# A minibinder against an Acidobacteriota enoyl-CoA hydratase

The starting design is a helical minibinder of 84 residues that lies against a largely helical surface of an enoyl-CoA hydratase from Acidobacteriota. All structures and binding outcomes here come from computation, not measurement.

Target sequence: MHGPAVGIGFSYVLASDISVATREATFSQSFVRVGLMPDGGSTYFLPGLVGYARAFELMATGATIKAEEALRLGLVNHVVPREELDPMVDALAARLAAAPQPALARIKAALSRGEQERLAAALDFEAEGQADCFASSDFLEGVTAFMQKRAPVFGKGKG

Starting binder: SRFERFVEDFKESAKDIIRDPDVSEPARRIAREMLKVLDDADPDDPEKLIKKLVDILEKYIDAGNYSAVRLIQFALKQALFRVL

Folding the sequences together gives this model.
């Protein structure tokens, strides 16, 4: 995890088995700021990490959170200074490589049981919903307002 | 500016799509239409540009080109989020 996470970047972090971020990292679900919904599996992964209510708030407001809050919420496993990122990732990888591989495989299988089907359903739902968002007059307004450096006024058209 | 950076980034993505031998012909066609619109972009009227881009996407959705449209939507999102 490095630098700002906006939209799709944020989703990738949520899909990792173990995640490490730098202190400077930020996280946001900024899709809503231009009239879009989250995708990339965010609607599946985020509530699994932070619970429904917090996930809804982050997605509906597009709020940016900093690495320390992401750690407190459970979005990331570790937050370290940038210079410590590579050594920490290397040490963790080495520890996992030395661990009993059949046990690790069973742990991953147990924790992810049924996930492939649930994630596929979420991705399909996101794709359908996102197509509707792109066709909405709110998308046109959201992007236009952003480019004009003004606040958007949503709800002008039938949607 | 945000607008100029968006236009520049999306133009480069559209060119990459046109040059990619593995993309579908409808995706290539959408990307060409988008390039023409982007070349004429007026920084004083970003609403006009965005409406034209959406109208192109809707045309190809109506023609049944869903996977090609999704590729272009992904490129559009990437360019937007770089300036958000």
């Amino acid at each position: 995890m490095h630098g700002p996470a906006v939209g799709i970047g944020f989703s990738y972090v949520l899909a990792s088995d173990i995640s490490v971020a730098t202190r400077e990292a930020t996280f946001s679900q900024s899709f809503v700021r231009v009239g879009l919904m989250p995708d990339g599996g965010s609607t599946y992964f985020l509530p699994g990490l932070v619970g429904y209510a917090r996930a809804f708030e982050l997605m509906a407001t597009g709020a940016t959170i900093k690495a320390e809050e992401a750690l407190r919420l459970g979005l990331v496993n570790h937050v370290v200074p940038r210079e410590e990122l590579d050594p920490m990732v290397d040490a963790l990888a080495a520890r996992l490589a030395a661990a009993p591989q059949p046990a690790l495989a069973r742990i991953k299988a147990a924790l992810s049981r049924g996930e492939q089907e649930r994630l596929a359903a979420a991705l399909d739902f996101e794709a359908e919903g996102q197509a509707d968002c792109f066709a909405s007059s709110d998308f046109l307004e959201g992007v236009t307002a952003f480019m004009q450096k003004r606040a958007p006024v949503f709800g002008k058209g039938k949607g | 500016s945000r607008f100029e950076r968006f236009v520049e980034d999306f133009k480069e993505s559209a060119k990459d799509i046109i040059r990619d031998p593995d993309v579908s012909e409808p995706a290539r066609r959408i990307a060409r239409e988008m390039l023409k619109v982007l070349d004429d972009a007026d920084p004083d009227d970003p609403e006009k540009l965005i409406k034209k881009l959406v109208d192109i996407l809707e045309k190809y959705i109506d023609a049944g080109n869903y996977s090609a449209v999704r590729l272009i939507q992904f490129a559009l999102k990437q360019a937007l989020f770089r300036v958000l």

Helix 4 of the binder supplies much of the interface. Its Q73, L76, L80 and V83 follow a hydrophobic strip formed by target F134, F139, V143 and F146, while K77 makes a salt bridge with target D39. Helix 3 runs alongside, placing I50 on target L140 and V143, and helix 1 covers target M147 with F3 and F6.

Each design is compared with the reference, the best design so far, which is initially the starting binder.

## 1. E47L and Q73M

E47L and Q73M leave the design a far weaker binder in prediction. Binder E47 originally rests on target T144, and Q73 on target F134. The mutant cannot be placed reliably on the target, so its contacts offer no explanation, and neither mutation can be singled out. Both are dropped.

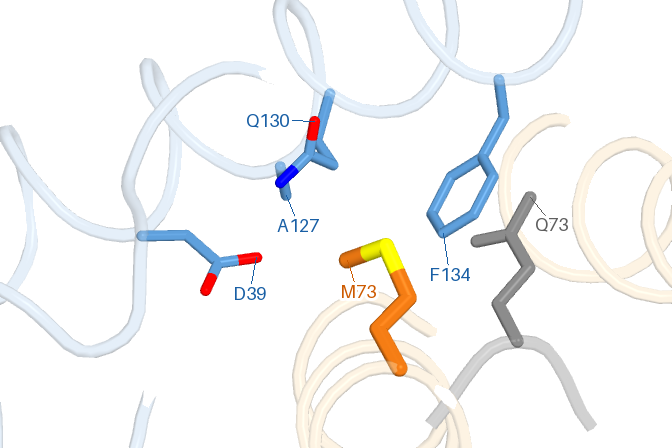
Q73M near target D39, A127, Q130 and F134, with the old side chain gray, the new one orange and target residues blue. Here and below, any dashes link polar atoms that lie close in one sampled model; a bond that most other predictions lack is treated as absent in the text.

## 2. K51L and L84K

With K51L and L84K, predicted binding goes down sharply. In the reference, binder K51 only grazes target L140, whereas the terminal L84 lies against target V34 and F146. The mutant has no dependable binding geometry. A charge beside those nonpolar residues is a plausible cause, although K51L may contribute. The reference stands.

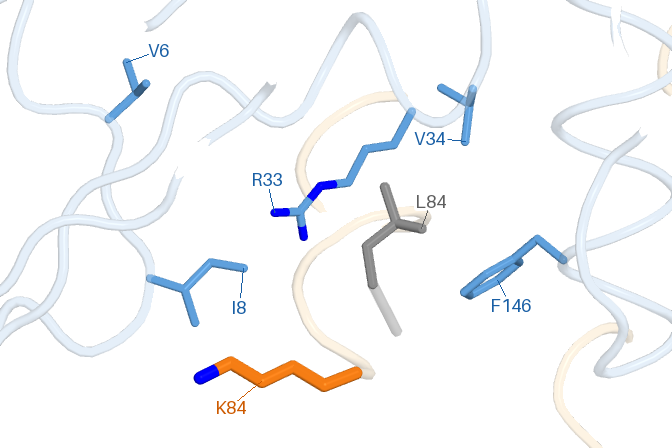
L84K with target V6, I8, R33, V34 and F146.

## 3. L76F

Swap in L76F and the design ends up a stronger binder in the model. Both the old and new side chains reach from helix 4 to target F134 and F139. Since the partners are unchanged, the gain probably comes from fit, with a broad aromatic ring offering the target's rings more surface than leucine does. L76F is carried forward.

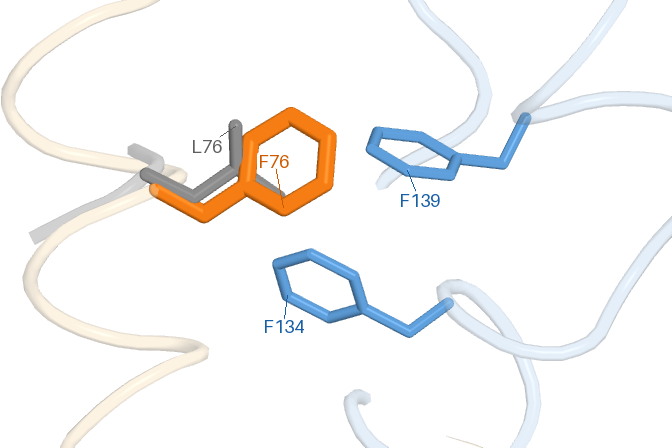
L76F beside target F134 and F139.

## 4. Y66K and Q73R

The variant with Y66K and Q73R is expected to bind more tightly than the reference. Binder position 66 has no lasting contact with the target in either form. R73 keeps the glutamine's contact with target F134, adds target A131 and donates a hydrogen bond to the backbone of target A127. Elsewhere, binder F81 leaves target G7. Arginine's reach could explain the gain, but its effect is not separated from that of Y66K. Both are kept.

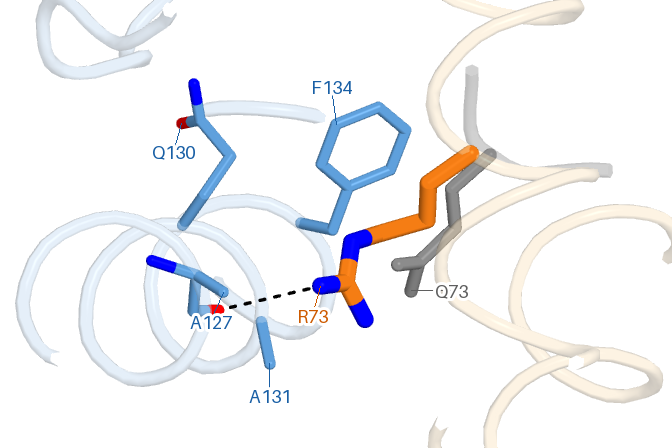
Q73R with target A127, Q130, A131 and F134.

## 5. E8R, V54L and L84M

E8R, V54L and L84M together make a stronger predicted binder. On helix 3, V54 meets target F139, while the longer L54 also reaches F134 and L140. Binder M84 keeps the leucine's partners, target V34 and F146, and position 8 makes no persistent contact before or after. Fuller coverage of the hydrophobic strip may outweigh the loss of binder R73's backbone hydrogen bond, though the credit cannot be divided. All three mutations enter the reference.

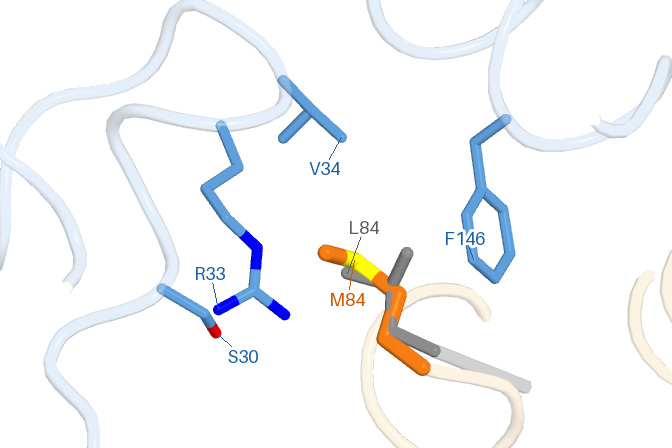
L84M with target S30, R33, V34 and F146.

## 6. F6L

If you make F6L, computed binding goes down. Leucine still touches target M147 from helix 1, but binder R2 loses that residue, and binder L57 and F76 lose target F134. Aromatic rings pair well with methionine, and the smaller side chain may let the helices settle differently. F6 stays.

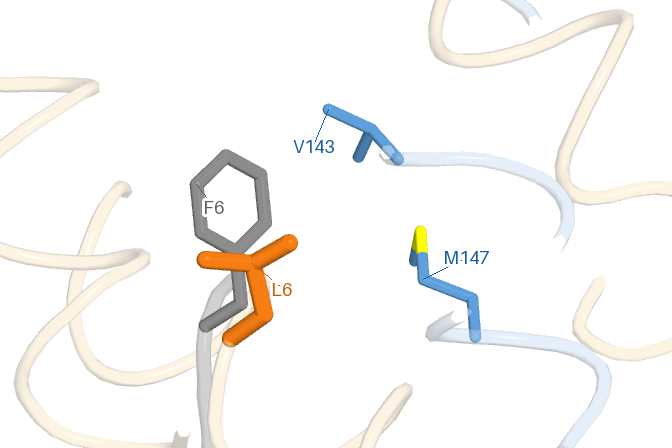
F6L beside target V143 and M147.

## 7. E47A and R73H

With E47A and R73H swapped in, the design is predicted to bind much like the reference. Binder E47 rests on target T144, whereas alanine only brushes T144 and Q148. Binder H73 meets target A131 and F134, as arginine does. Unless the effects cancel, neither original side chain appears essential. The reference is unchanged.

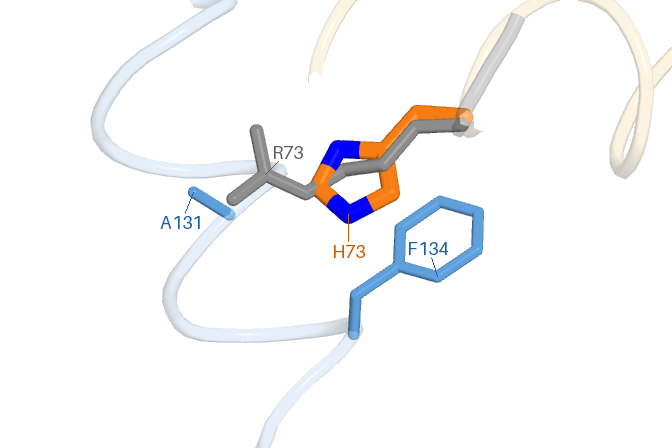
R73H beside target A131 and F134.

## 8. K48Q and K77S

The K48Q and K77S variant is modelled as binding more tightly than the reference. Binder position 48 has no stable target partner in either design. Binder K77 lies along target L36 and F134 and pairs with D39. Serine gives up L36 and the salt bridge, but keeps F134 and forms a hydrogen bond to D39.

Further along helix 4, R70 gains a salt bridge with target D124, and R73 recovers its bond to the backbone of target A127. A shorter residue at 77 may let the helix seat better, although K48Q could also contribute. Both mutations are carried forward.

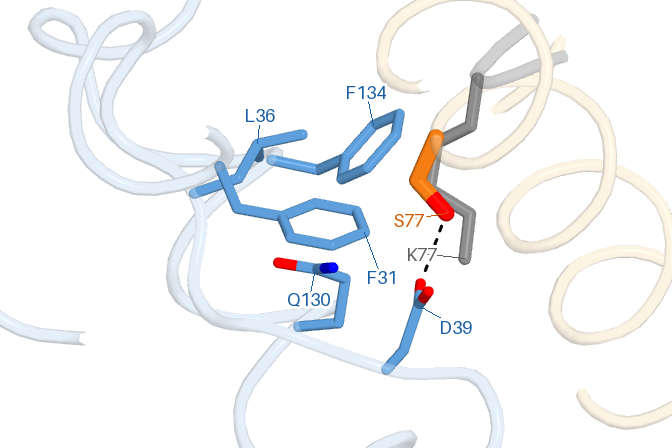
K77S with target F31, L36, D39, Q130 and F134.

## 9. F6H and F76N

F6H and F76N leave a much weaker predicted binder, with no trustworthy placement on the target. In the reference, binder F6 covers target M147, and F76 meets target F134 and F139. Putting polar groups at both nonpolar sites probably removes important packing, though each mutation's share is unknown. Neither is kept.

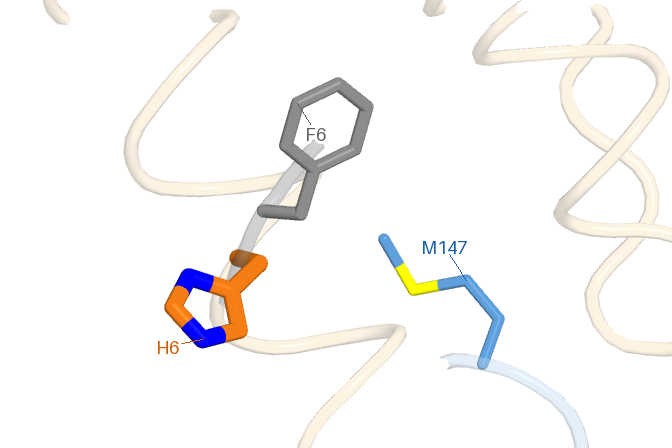
F6H near target M147, with the variant superimposed on the earlier design's pose.

## 10. R73V and M84S

When R73V and M84S are made, predicted binding falls steeply. Binder V73 retains target F134 but loses A131 and the hydrogen bond to A127. Binder M84 lies against target S30, V34 and F146, whereas serine holds none of them, and the binder shifts on the target. Shortening side chains at two separate points probably loosens the seating of helix 4. Both mutations are discarded.

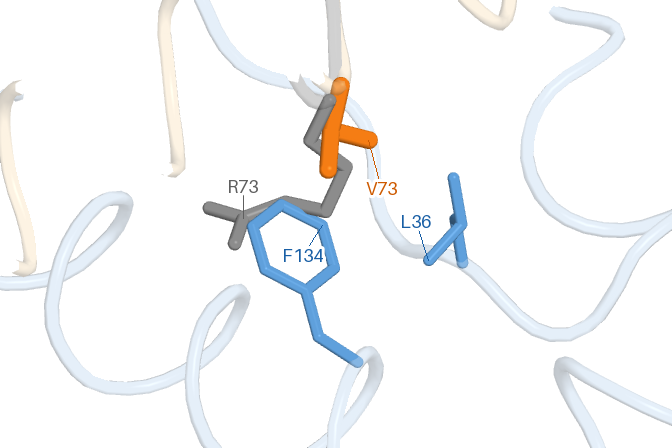
R73V near target L36 and F134, with the old binder superimposed on the new pose.

## 11. S77T

Swap in S77T and the design comes out weaker in the prediction. Threonine still touches target F134 but lacks serine's hydrogen bond to D39. Binder F74 also loses target D39 and G40, and R70 loses its packing against target D124. The added methyl group may crowd the site or turn the hydroxyl away, so a hydroxyl alone seems insufficient. S77 remains.

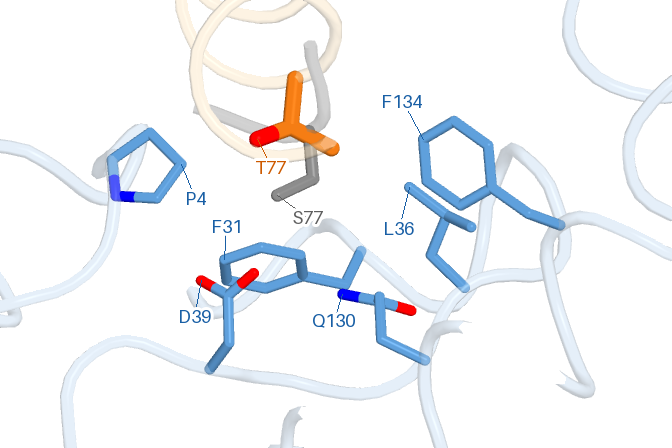
S77T with target P4, F31, L36, D39, Q130 and F134.

## 12. I50H and F74L

The variant carrying I50H and F74L is expected to bind far less tightly than the reference. Binder I50 sits on target L140 and V143. Histidine trades V143 for F139 and forms a hydrogen bond to the backbone of target F134. Binder F74 covers target D39 and G40, while leucine scarcely reaches D39. The new bond apparently cannot repay the lost packing and the cost of a polar ring on a hydrophobic surface. The pair is dropped.

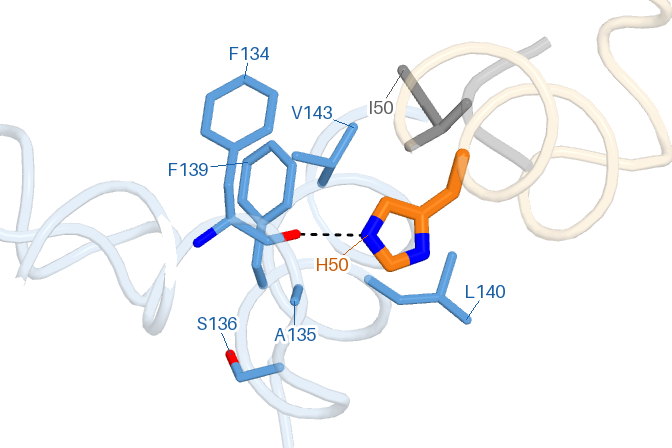
I50H with target F134, A135, S136, F139, L140 and V143.

## 13. R70M

R70M leaves the design a far weaker binder by computation. Methionine preserves the contact with target A127 but loses both the packing and the salt bridge with D124. Binder R73 also loses its backbone hydrogen bond, and L54 parts from target F134. This single mutation suggests that the charge pair anchors helix 4 and supports other contacts. R70 is retained.

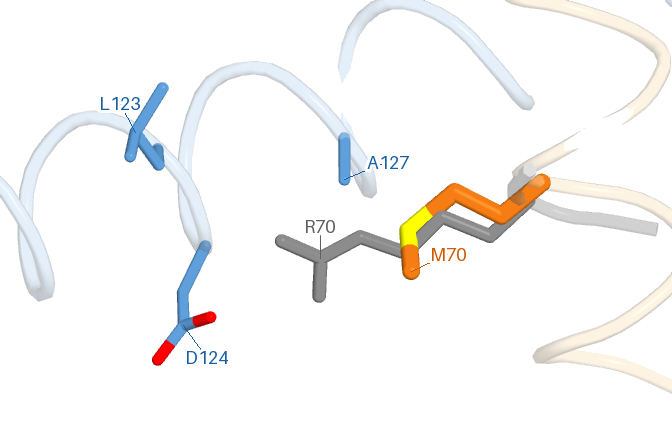
R70M with target L123, D124 and A127.

## 14. S77H and V83Y

If you make S77H and V83Y, modelled binding drops greatly. Binder H77 still forms a hydrogen bond to target D39, but leans on F31 and D39 in place of F134. Tyrosine at binder position 83 gives up valine's contact with target F146. Binder Q78 loses its own bond to target D39, and R70 its packing on target D124. Either larger residue could be displacing helix 4, and neither is adopted.

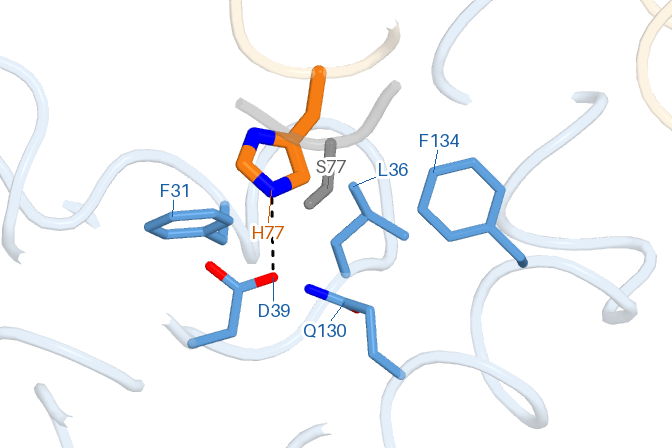
S77H with target F31, L36, D39, Q130 and F134.

## 15. R73E

With R73E in place, predicted binding ends up about equal to that of the reference. Glutamate loses the hydrogen bond to the backbone of target A127 but still lies against A131 and F134. Tolerance of a reversed charge suggests that this packing matters more than the charge or the bond. Binder L54 and L57 lose target F134, and the contacts do not explain why that costs so little. The reference keeps R73.

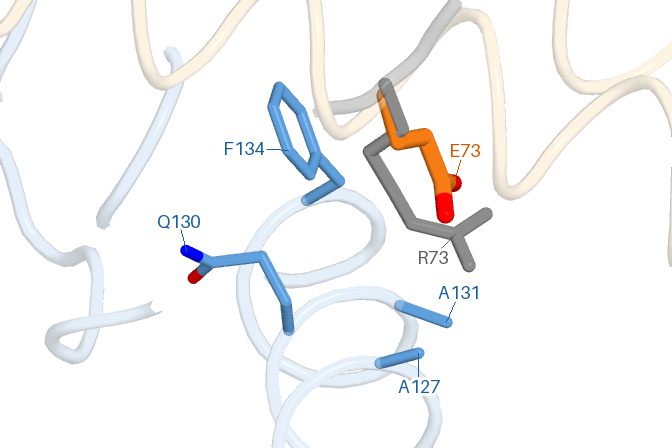
R73E with target A127, Q130, A131 and F134.

## 16. L57F, R70N and S77A

Taken together, L57F, R70N and S77A are predicted to give looser binding than the reference. Binder position 57 touches target F134 either way. N70 loses the salt bridge to target D124 and only skims A127, while A77 cannot form the hydrogen bond to target D39. These lost polar links probably explain the decline, though it is unclear why it is milder than with R70M. None of the three is kept.

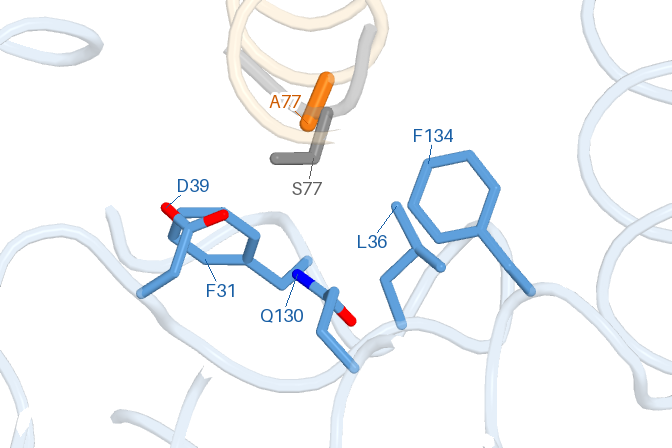
S77A with target F31, L36, D39, Q130 and F134.

## The final design and what the target favors

The best design is design 8, which carries E8R, K48Q, V54L, Y66K, Q73R, L76F, K77S and L84M. It is predicted to bind far better than the starting binder, with a confidently modelled interface.

Final binder: SRFERFVRDFKESAKDIIRDPDVSEPARRIAREMLKVLDDADPDDPEQLIKKLLDILEKYIDAGNKSAVRLIRFAFSQALFRVM

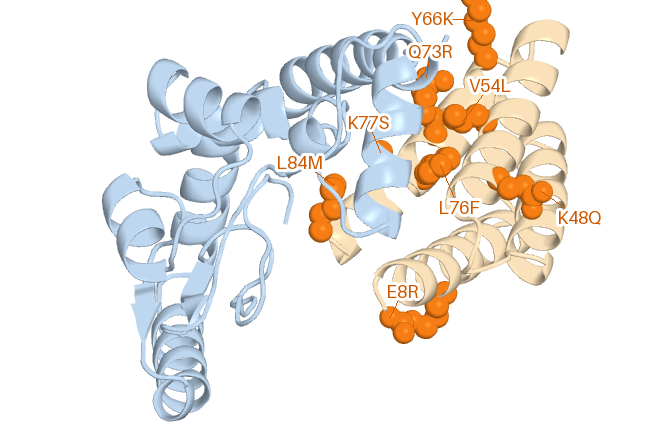
The final complex, with the target pale blue, the binder pale orange and side chains that differ from the start as orange spheres.

The predictions favor broad nonpolar coverage of the target from F134 to M147. On the binder, phenylalanine is preferred to leucine both at 76, against target F134 and F139, and at 6, against target M147. Evidence from combined mutations also supports hydrophobic residues at binder positions 50 and 54, a ring at 74 over target D39 and G40, and methionine or leucine at 84 beside target V34 and F146.

The target's acidic residues call for specific partners on helix 4: arginine at 70 for D124, and a small hydrogen-bond donor, serine, at 77 for D39. Binder position 73 is more permissive, with arginine, histidine and glutamate all maintaining contact with target A131 and F134.

The predictions disfavor designs that remove the R70 salt bridge, replace S77 with a branched or bulky residue, or put polar side chains at binder positions 6, 50, 76 or 84, although those polar substitutions appear only alongside other mutations.